# Pairing Charge and Burying Rings: A Minibinder on Shikimate Kinase

## The starting complex

The target was shikimate kinase from Bacteroidota, an enzyme that phosphorylates shikimate on the pathway to aromatic amino acids.

Target sequence: MNIYLLGYMGSGKTTVGKKLSRAMGCDFVDLDQQIESRIGQSIADFFSEKGEDEFRKIEREELQQTFQMKSMIVSLGGGTPCFFDNLEEINKNGKSVYLKLSATSLALRLQNAKTSRPIIQGLTDGELFEFVQQQLGEREQFYNRAHVIIKGESLEIKELVQLLEN

The binder was a 90-residue minibinder.

Starting design: MKPIVLYNIKSKDEKKSVATFFVVVEDDKGERRTYTGKVDIELPPDIKNYKDERDEAEKEMYKKFKKDFPEAAKYVKEEDFKGGEEMPIY

Computed backbone of the complex, before any changes:
Amino acid sequence: MNIYLLGYMGSGKTTVGKKLSRAMGCDFVDLDQQIESRIGQSIADFFSEKGEDEFRKIEREELQQTFQMKSMIVSLGGGTPCFFDNLEEINKNGKSVYLKLSATSLALRLQNAKTSRPIIQGLTDGELFEFVQQQLGEREQFYNRAHVIIKGESLEIKELVQLLEN
Amino acid sequence: MKPIVLYNIKSKDEKKSVATFFVVVEDDKGERRTYTGKVDIELPPDIKNYKDERDEAEKEMYKKFKKDFPEAAKYVKEEDFKGGEEMPIY
Repeated sequence: MNIYLLGYMGSGKTTVGKKLSRAMGCDFVDLDQQIESRIGQSIADFFSEKGEDEFRKIEREELQQTFQMKSMIVSLGGGTPCFFDNLEEINKNGKSVYLKLSATSLALRLQNAKTSRPIIQGLTDGELFEFVQQQLGEREQFYNRAHVIIKGESLEIKELVQLLEN
Repeated sequence: MKPIVLYNIKSKDEKKSVATFFVVVEDDKGERRTYTGKVDIELPPDIKNYKDERDEAEKEMYKKFKKDFPEAAKYVKEEDFKGGEEMPIY
């Protein structure tokens, strides 16, 4: 059975995914990295050049390729579950885990990473919180349909392993 | 300061898009305010690439901004949307 990690940017999906794969003795894949390998450029550059529609089509194709795999931990992009029937297909083909953080926690994590995210460099802490709160509010309707919802601020990998193995 | 413009363009179907914008404006007293909005876009049939779609969306977002937030209109120009950044929330 494959495990799919959902969450907003800054939720720690890739870090949790790598730790989880080690603890469970299975393989890990970062869907964004698979997409970048396929398109031969950064997602940001592709998005600016070709737009979201073309990106979401490629993203869907790459997601669907993971359904043929077994015993994989898959870290999804923040938007992956929000498009097409992706969430329904994820839930049919594996177990979904929403790494839930508050808008406050996410904004703090993104604030500490401002230099790696040019889009947020000009925002004050309050503006960043408003931005995160609005976007999370739009996306959480999809994330909340995950099989497992777990609080990311206090996550213990051993507890997550026990939850997923039972 | 120069307004901060962040936006996202999402396709609804072959000829329609939705643009969502997040705009920070600083008034003459240095007070910063945020404005958000959403606009439905009917794409001209001759648009063939994303650059043209983005250019059209930027125009439509600016029109929507002025209509919905007239109190902020004097601080923002169409070129502020042309110089805006896409929200790369992928």

Three binder strands, the first helix and the C-terminal tail faced the target. Ile4 and Leu6 on strand 1, Phe22 on strand 2 and Met87 in the tail covered a greasy patch around the target's Ile119, Leu123 and Phe131. The final residue, Tyr90, lay against the target's Ile43, Ala44, Phe47 and Phe55. Between these areas the target showed many charged side chains, among them Glu52, Asp53, Glu127, Glu138 and Arg139. Structures and outcomes alike were computed, not measured; the effects on binding are plausible, but they remain predictions.

## Strand 3, helix 1 and the tail

The first variant combined R32K, E86K and Y90R. On the binder, Arg32 formed a salt bridge with target Glu127 and a hydrogen bond to the backbone of Gly122, Glu86 made only glancing contacts, and Tyr90 filled its nonpolar site. Scored against the best design so far, the variant's predicted binding was judged worse, and the starting design was kept. No reliable placement emerged for the three new side chains. Arginine probably suited Tyr90's greasy surroundings poorly, but the three effects cannot be separated.

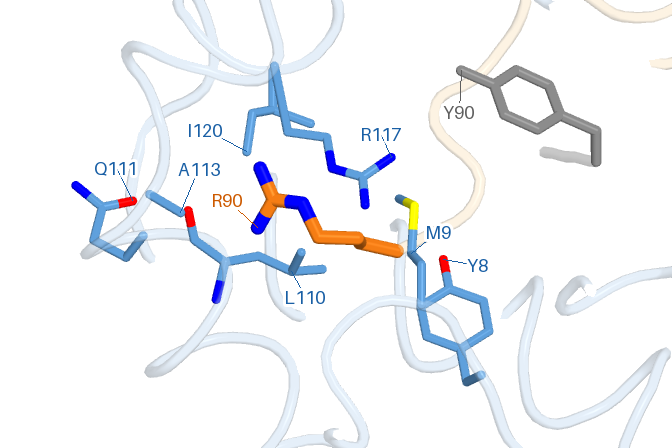
Y90R laid onto the earlier design's pose, with the old side chain in gray, the new one in orange and target residues including Tyr8, Met9, Arg117 and Ile120 in blue. Throughout, dashed lines are the polar contacts of just the one model drawn; the text follows the consensus of the predictions, so the two can differ.

The next variant carried R32P alone, at the same arginine that met target Glu127, Gly122 and Thr124. Summary for R32P: a predicted setback, so the mutation was dropped. The model gave no dependable position for Pro32. Proline's side chain has neither charge nor hydrogen-bonding groups, which probably left Glu127 without its partner.

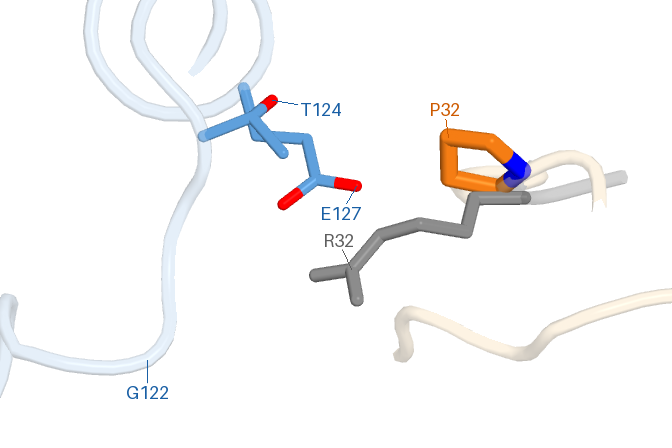
R32P laid onto the earlier design's pose, with target residues Gly122, Thr124 and Glu127.

A third variant joined R54L, E85T and Y90E. Binder Arg54, on helix 1, had hydrogen-bonded to the backbone of target Ser48; Glu85 grazed Pro118 and Ile119; Tyr90 was in its original nonpolar site. For this variant, we'd expect binding to be weaker than that of the best design so far, which stayed unchanged. The new contacts could not be assigned with confidence. A charged glutamate was probably a poor substitute for tyrosine's ring, though the other two mutations may have contributed.

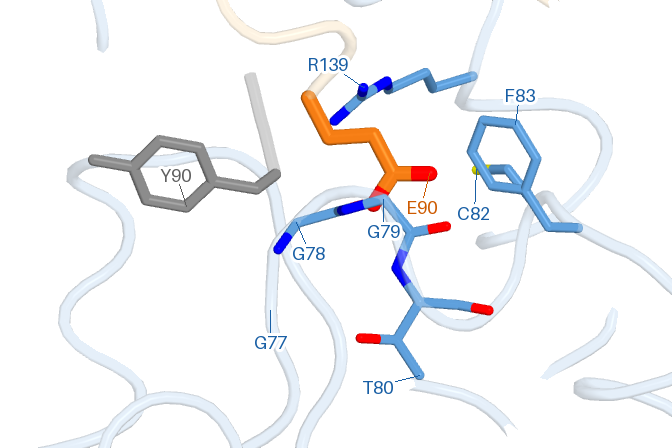
Y90E laid onto the earlier design's pose, with target residues including Gly78, Gly79, Phe83 and Arg139.

## The charged end of strand 1

N8R changed a strand 1 residue that had only brushed target Phe47 and Glu52. Following N8R, the binder was predicted to bind the target more strongly, and the mutation was carried forward. Arg8 formed salt bridges with target Glu52 and Glu138, a likely reason for the gain. Nearby contacts shifted too: binder Lys10 lost its hold on Phe83, while Pro88 gained contacts with Met9 and Phe131.

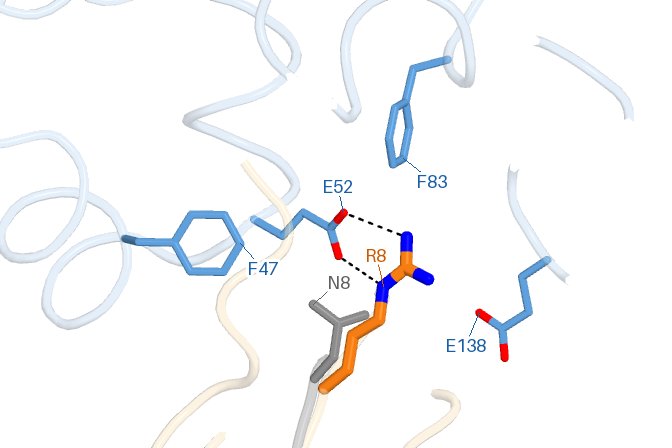
N8R, with target residues Phe47, Glu52, Phe83 and Glu138.

K10R and Y35K were then made together. Lys10 had light contact with target Glu52, Asp53 and Phe83, while Tyr35, on strand 3, had no steady contact with the target. As a result of K10R and Y35K, predicted affinity increased by a large margin, and both mutations were carried forward. Arg10 now rested against all three of those target residues and formed a salt bridge with Asp53. That ion pair probably helped, but Lys35 still touched nothing on the target, and its share of the gain is unknown.

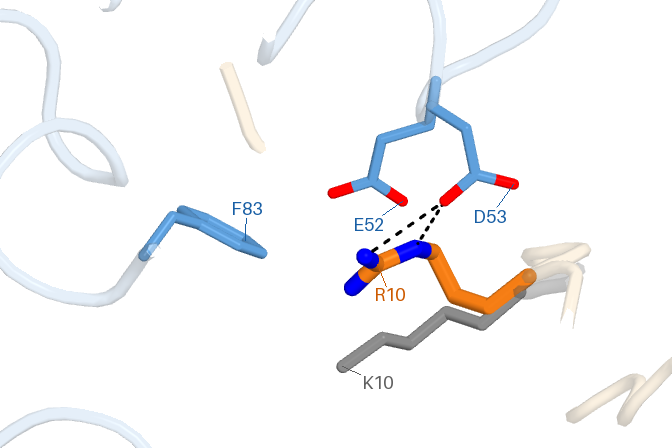
K10R, with target residues Glu52, Asp53 and Phe83.

R8S and V24I came next. Arg8 held a salt bridge with target Glu52, although it also lay near the like-charged Arg56 and Arg139; Val24, on strand 2, lay against Glu127. Scored against the best design so far, this variant's predicted binding was judged far worse, and neither mutation was kept. Ser8 had no steady contact, while Ile24 still met Glu127. Binder Arg10 also exchanged its salt bridge with Asp53 for one with Glu52. Loss of the charge at position 8 probably mattered, though V24I was not tested alone.

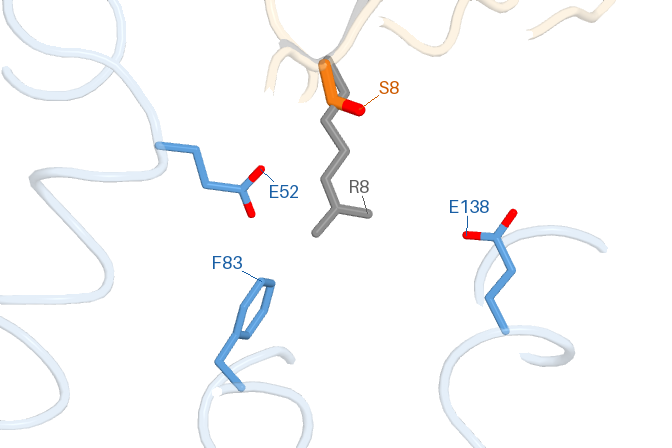
R8S, with target residues Glu52, Phe83 and Glu138.

## Strand 2 and the tail

The next variant combined R10W, F22M and M87V. Arg10 was paired with target Asp53, Phe22 lay on Glu130 and Phe131, and Met87 also covered Phe131. Summary for R10W, F22M and M87V: a large predicted setback, with all three discarded. The model could not settle the new contacts. Tryptophan cannot replace arginine's charge beside Asp53, which may be part of the explanation.

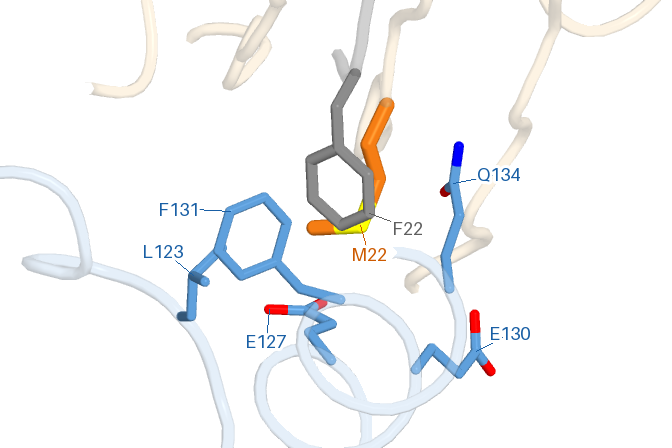
F22M, with target residues Leu123, Glu127, Glu130, Phe131 and Gln134.

T20K, E86P and I89D were introduced together. Thr20 had no steady target contact, and Glu86 lay against target Phe47. Ile89 touched Gln135, while its backbone hydrogen-bonded to Arg56 and Arg139. For this variant, we'd expect binding to be stronger than that of the best design so far, and all three mutations were carried forward. Lys20 formed a salt bridge with Glu138, and Pro86 stayed on Phe47. Asp89 formed a salt bridge with Arg139, a hydrogen bond to the backbone of Met9, and contacts with Tyr8 and Met9. The two new ion pairs offer a likely explanation, but the mutations' individual shares are unknown.

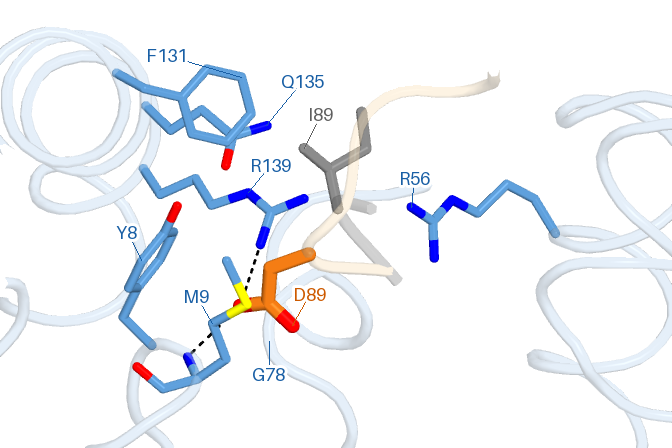
I89D, with target residues including Tyr8, Met9, Arg56, Gln135 and Arg139.

## Strand 1 and strand 3

I4S changed a strand 1 side chain that lay on target Gly122 and Leu123. Following I4S, the binder was predicted to bind the target more weakly, and Ile4 was retained. Ser4 made no steady contact. Serine is smaller and more polar than isoleucine, so it was probably less able to cover Leu123.

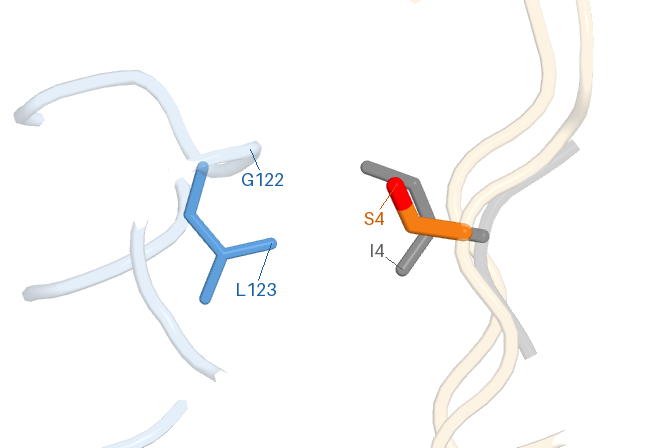
I4S, with target residues Gly122 and Leu123.

T36I altered a strand 3 residue that merely skimmed target Gln134. As a result of T36I, predicted affinity decreased by a large margin, and Thr36 stayed. Ile36 had no steady contact with the target. Losing so slight a touch does not explain so large a drop.

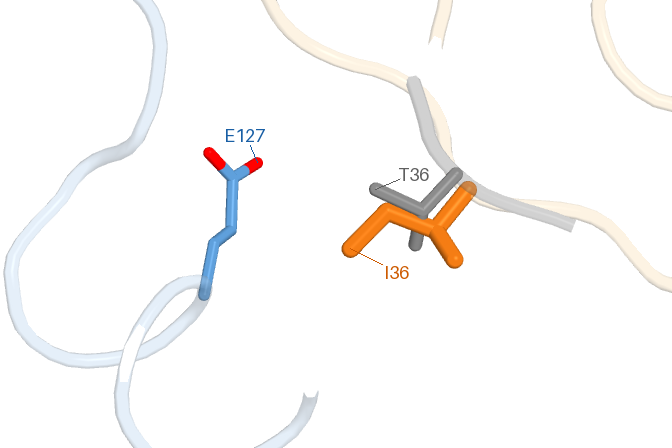
T36I, with the old binder laid onto the new pose and target residue Glu127.

## Strand 2, the helices and the tail

F22W, Y50I and D89S were combined next. Phe22 lay on target Glu130 and Phe131; Tyr50, on helix 1, covered Glu49, Lys50 and Gly51; Asp89 held Arg139 and Met9. Scored against the best design so far, this variant's predicted binding was judged far worse, and all three mutations were rejected. Trp22 reached Leu123, Glu127 and Phe131, and Ile50 kept Lys50 and Gly51. Ser89 retained only backbone hydrogen bonds, to Arg56 and Arg139. Uncharged serine could not replace aspartate's ion pair, a probable but not isolated cause.

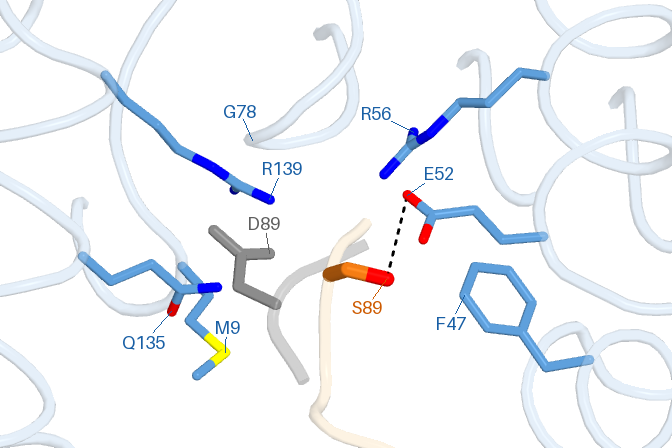
D89S, with target residues including Met9, Phe47, Arg56, Gln135 and Arg139.

D46E and K82M lay away from the interface: neither Asp46, in a loop, nor Lys82, on helix 3, had a steady target contact. Summary for D46E and K82M: a large predicted setback, so both original residues stayed. The model found no trustworthy arrangement for the variant, and the contacts offer no explanation.

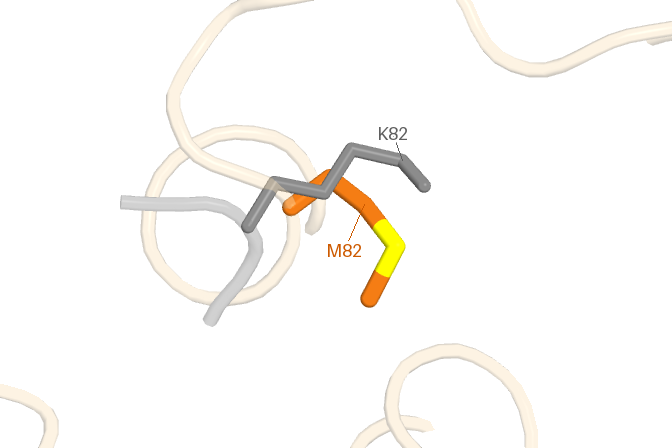
K82M laid onto the earlier design's pose, where no target residue is close enough to be drawn.

F22D and M87W changed two binder residues that both lay against target Phe131. For this variant, we'd expect binding to be weaker than that of the best design so far, which was left as it was. Trp87 spread over Met9, Leu123, Leu128, Phe131 and Gln135, and hydrogen-bonded to Tyr8 and Gln135. Asp22 kept Phe131 but lost Glu130. A negative charge so near acidic Glu130 was probably unfavorable, and the broad contacts of tryptophan did not rescue the pair.

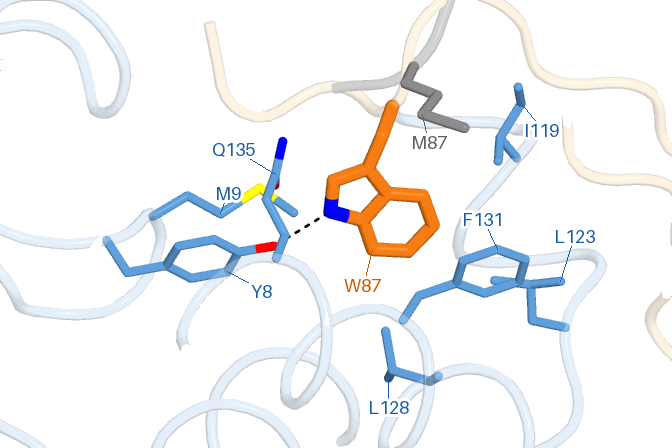
M87W, with target residues including Tyr8, Met9, Leu123, Phe131 and Gln135.

## Strand 3 and helix 1

T34V altered a strand 3 residue that lightly touched target Glu127 and Glu130. Following T34V, the binder was predicted to bind the target about as strongly as before, and the mutation was not carried forward. Val34 pressed more firmly on both glutamates, while binder Arg10 lost its salt bridge with Asp53. These changes may have offset each other.

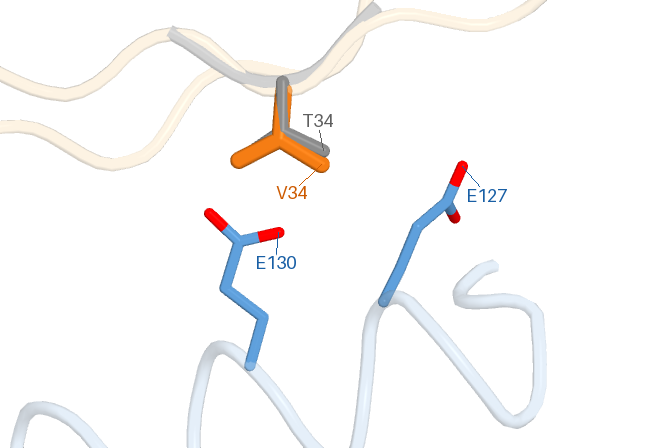
T34V, with target residues Glu127 and Glu130.

R54F tested helix 1's Arg54 alone, where the side chain hydrogen-bonded to the backbone of target Ser48. As a result of R54F, predicted affinity decreased by a large margin, and Arg54 was kept. Phe54 had no reliably modelled contacts. Its nonpolar ring cannot form arginine's hydrogen bond, a likely part of the loss.

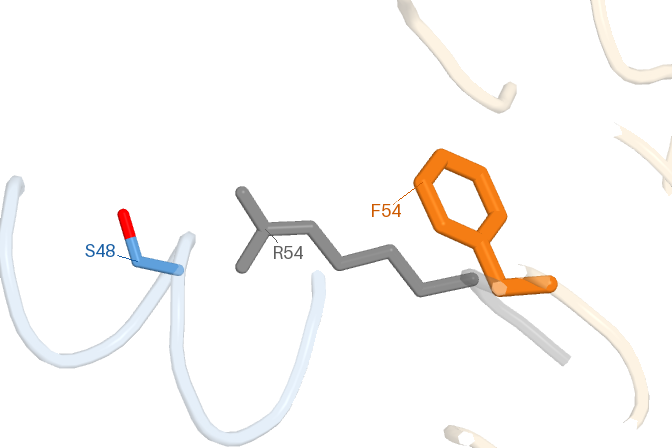
R54F laid onto the earlier design's pose, with target residue Ser48.

I4V and R32L were paired. Ile4 covered target Gly122 and Leu123, while Arg32 held Glu127, Thr124 and the backbone of Gly122. Scored against the best design so far, this variant's predicted binding was judged far worse, and neither mutation was adopted. Val4 kept both of its predecessor's contacts, but Leu32 kept only Thr124. Loss of arginine's polar contacts was the likelier cause, though the pair was not separated.

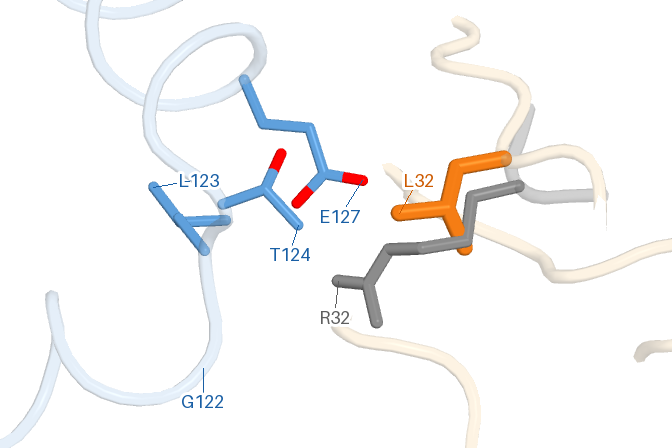
R32L, with target residues Gly122, Leu123, Thr124 and Glu127.

## The final complex

The best design overall carried N8R, K10R, Y35K, T20K, E86P and I89D. It was predicted to bind far more strongly than the starting design.

Final design: MKPIVLYRIRSKDEKKSVAKFFVVVEDDKGERRTKTGKVDIELPPDIKNYKDERDEAEKEMYKKFKKDFPEAAKYVKEEDFKGGEPMPDY

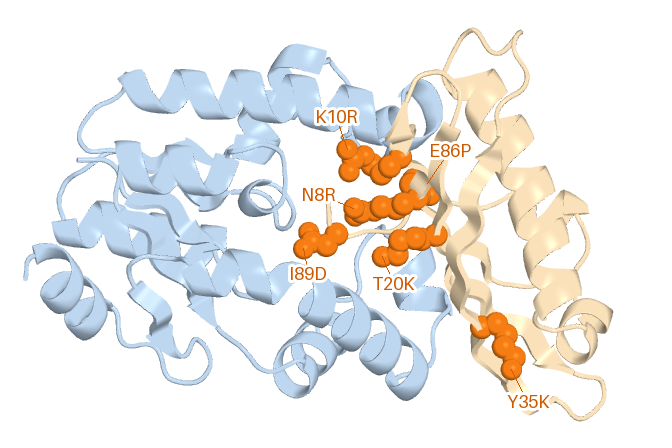
The whole final complex, with the target in pale blue, the binder in pale orange and the side chains that differ from the start as orange spheres.

## What this target wants from a binder

The predictions favor matching charge along the target's polar surface. Arginine at binder positions 8 and 10 suited Glu52 and Asp53, and lysine at 20 suited Glu138, while aspartate at 89 suited Arg139. Only N8R was shown to help by itself; the other gains came in combinations.

Arginine was also favored at 32, facing Glu127 and Gly122, and at 54, facing the backbone of Ser48. Proline at 32 and phenylalanine at 54 each did worse alone. Lysine at 32 fared no better, but only alongside other mutations.

Between the charges, the predictions favor nonpolar cover: isoleucine at 4 over serine, and an aromatic ring at 90 over a charged side chain, the latter seen only in combinations. Phe22 and Met87 are best kept, though no replacement there was tested alone. A larger ring or wider contact was no guarantee of a gain.

Finally, Thr36 and the pair Asp46 and Lys82 call for caution: changing them was predicted to be costly, for reasons the contacts do not show.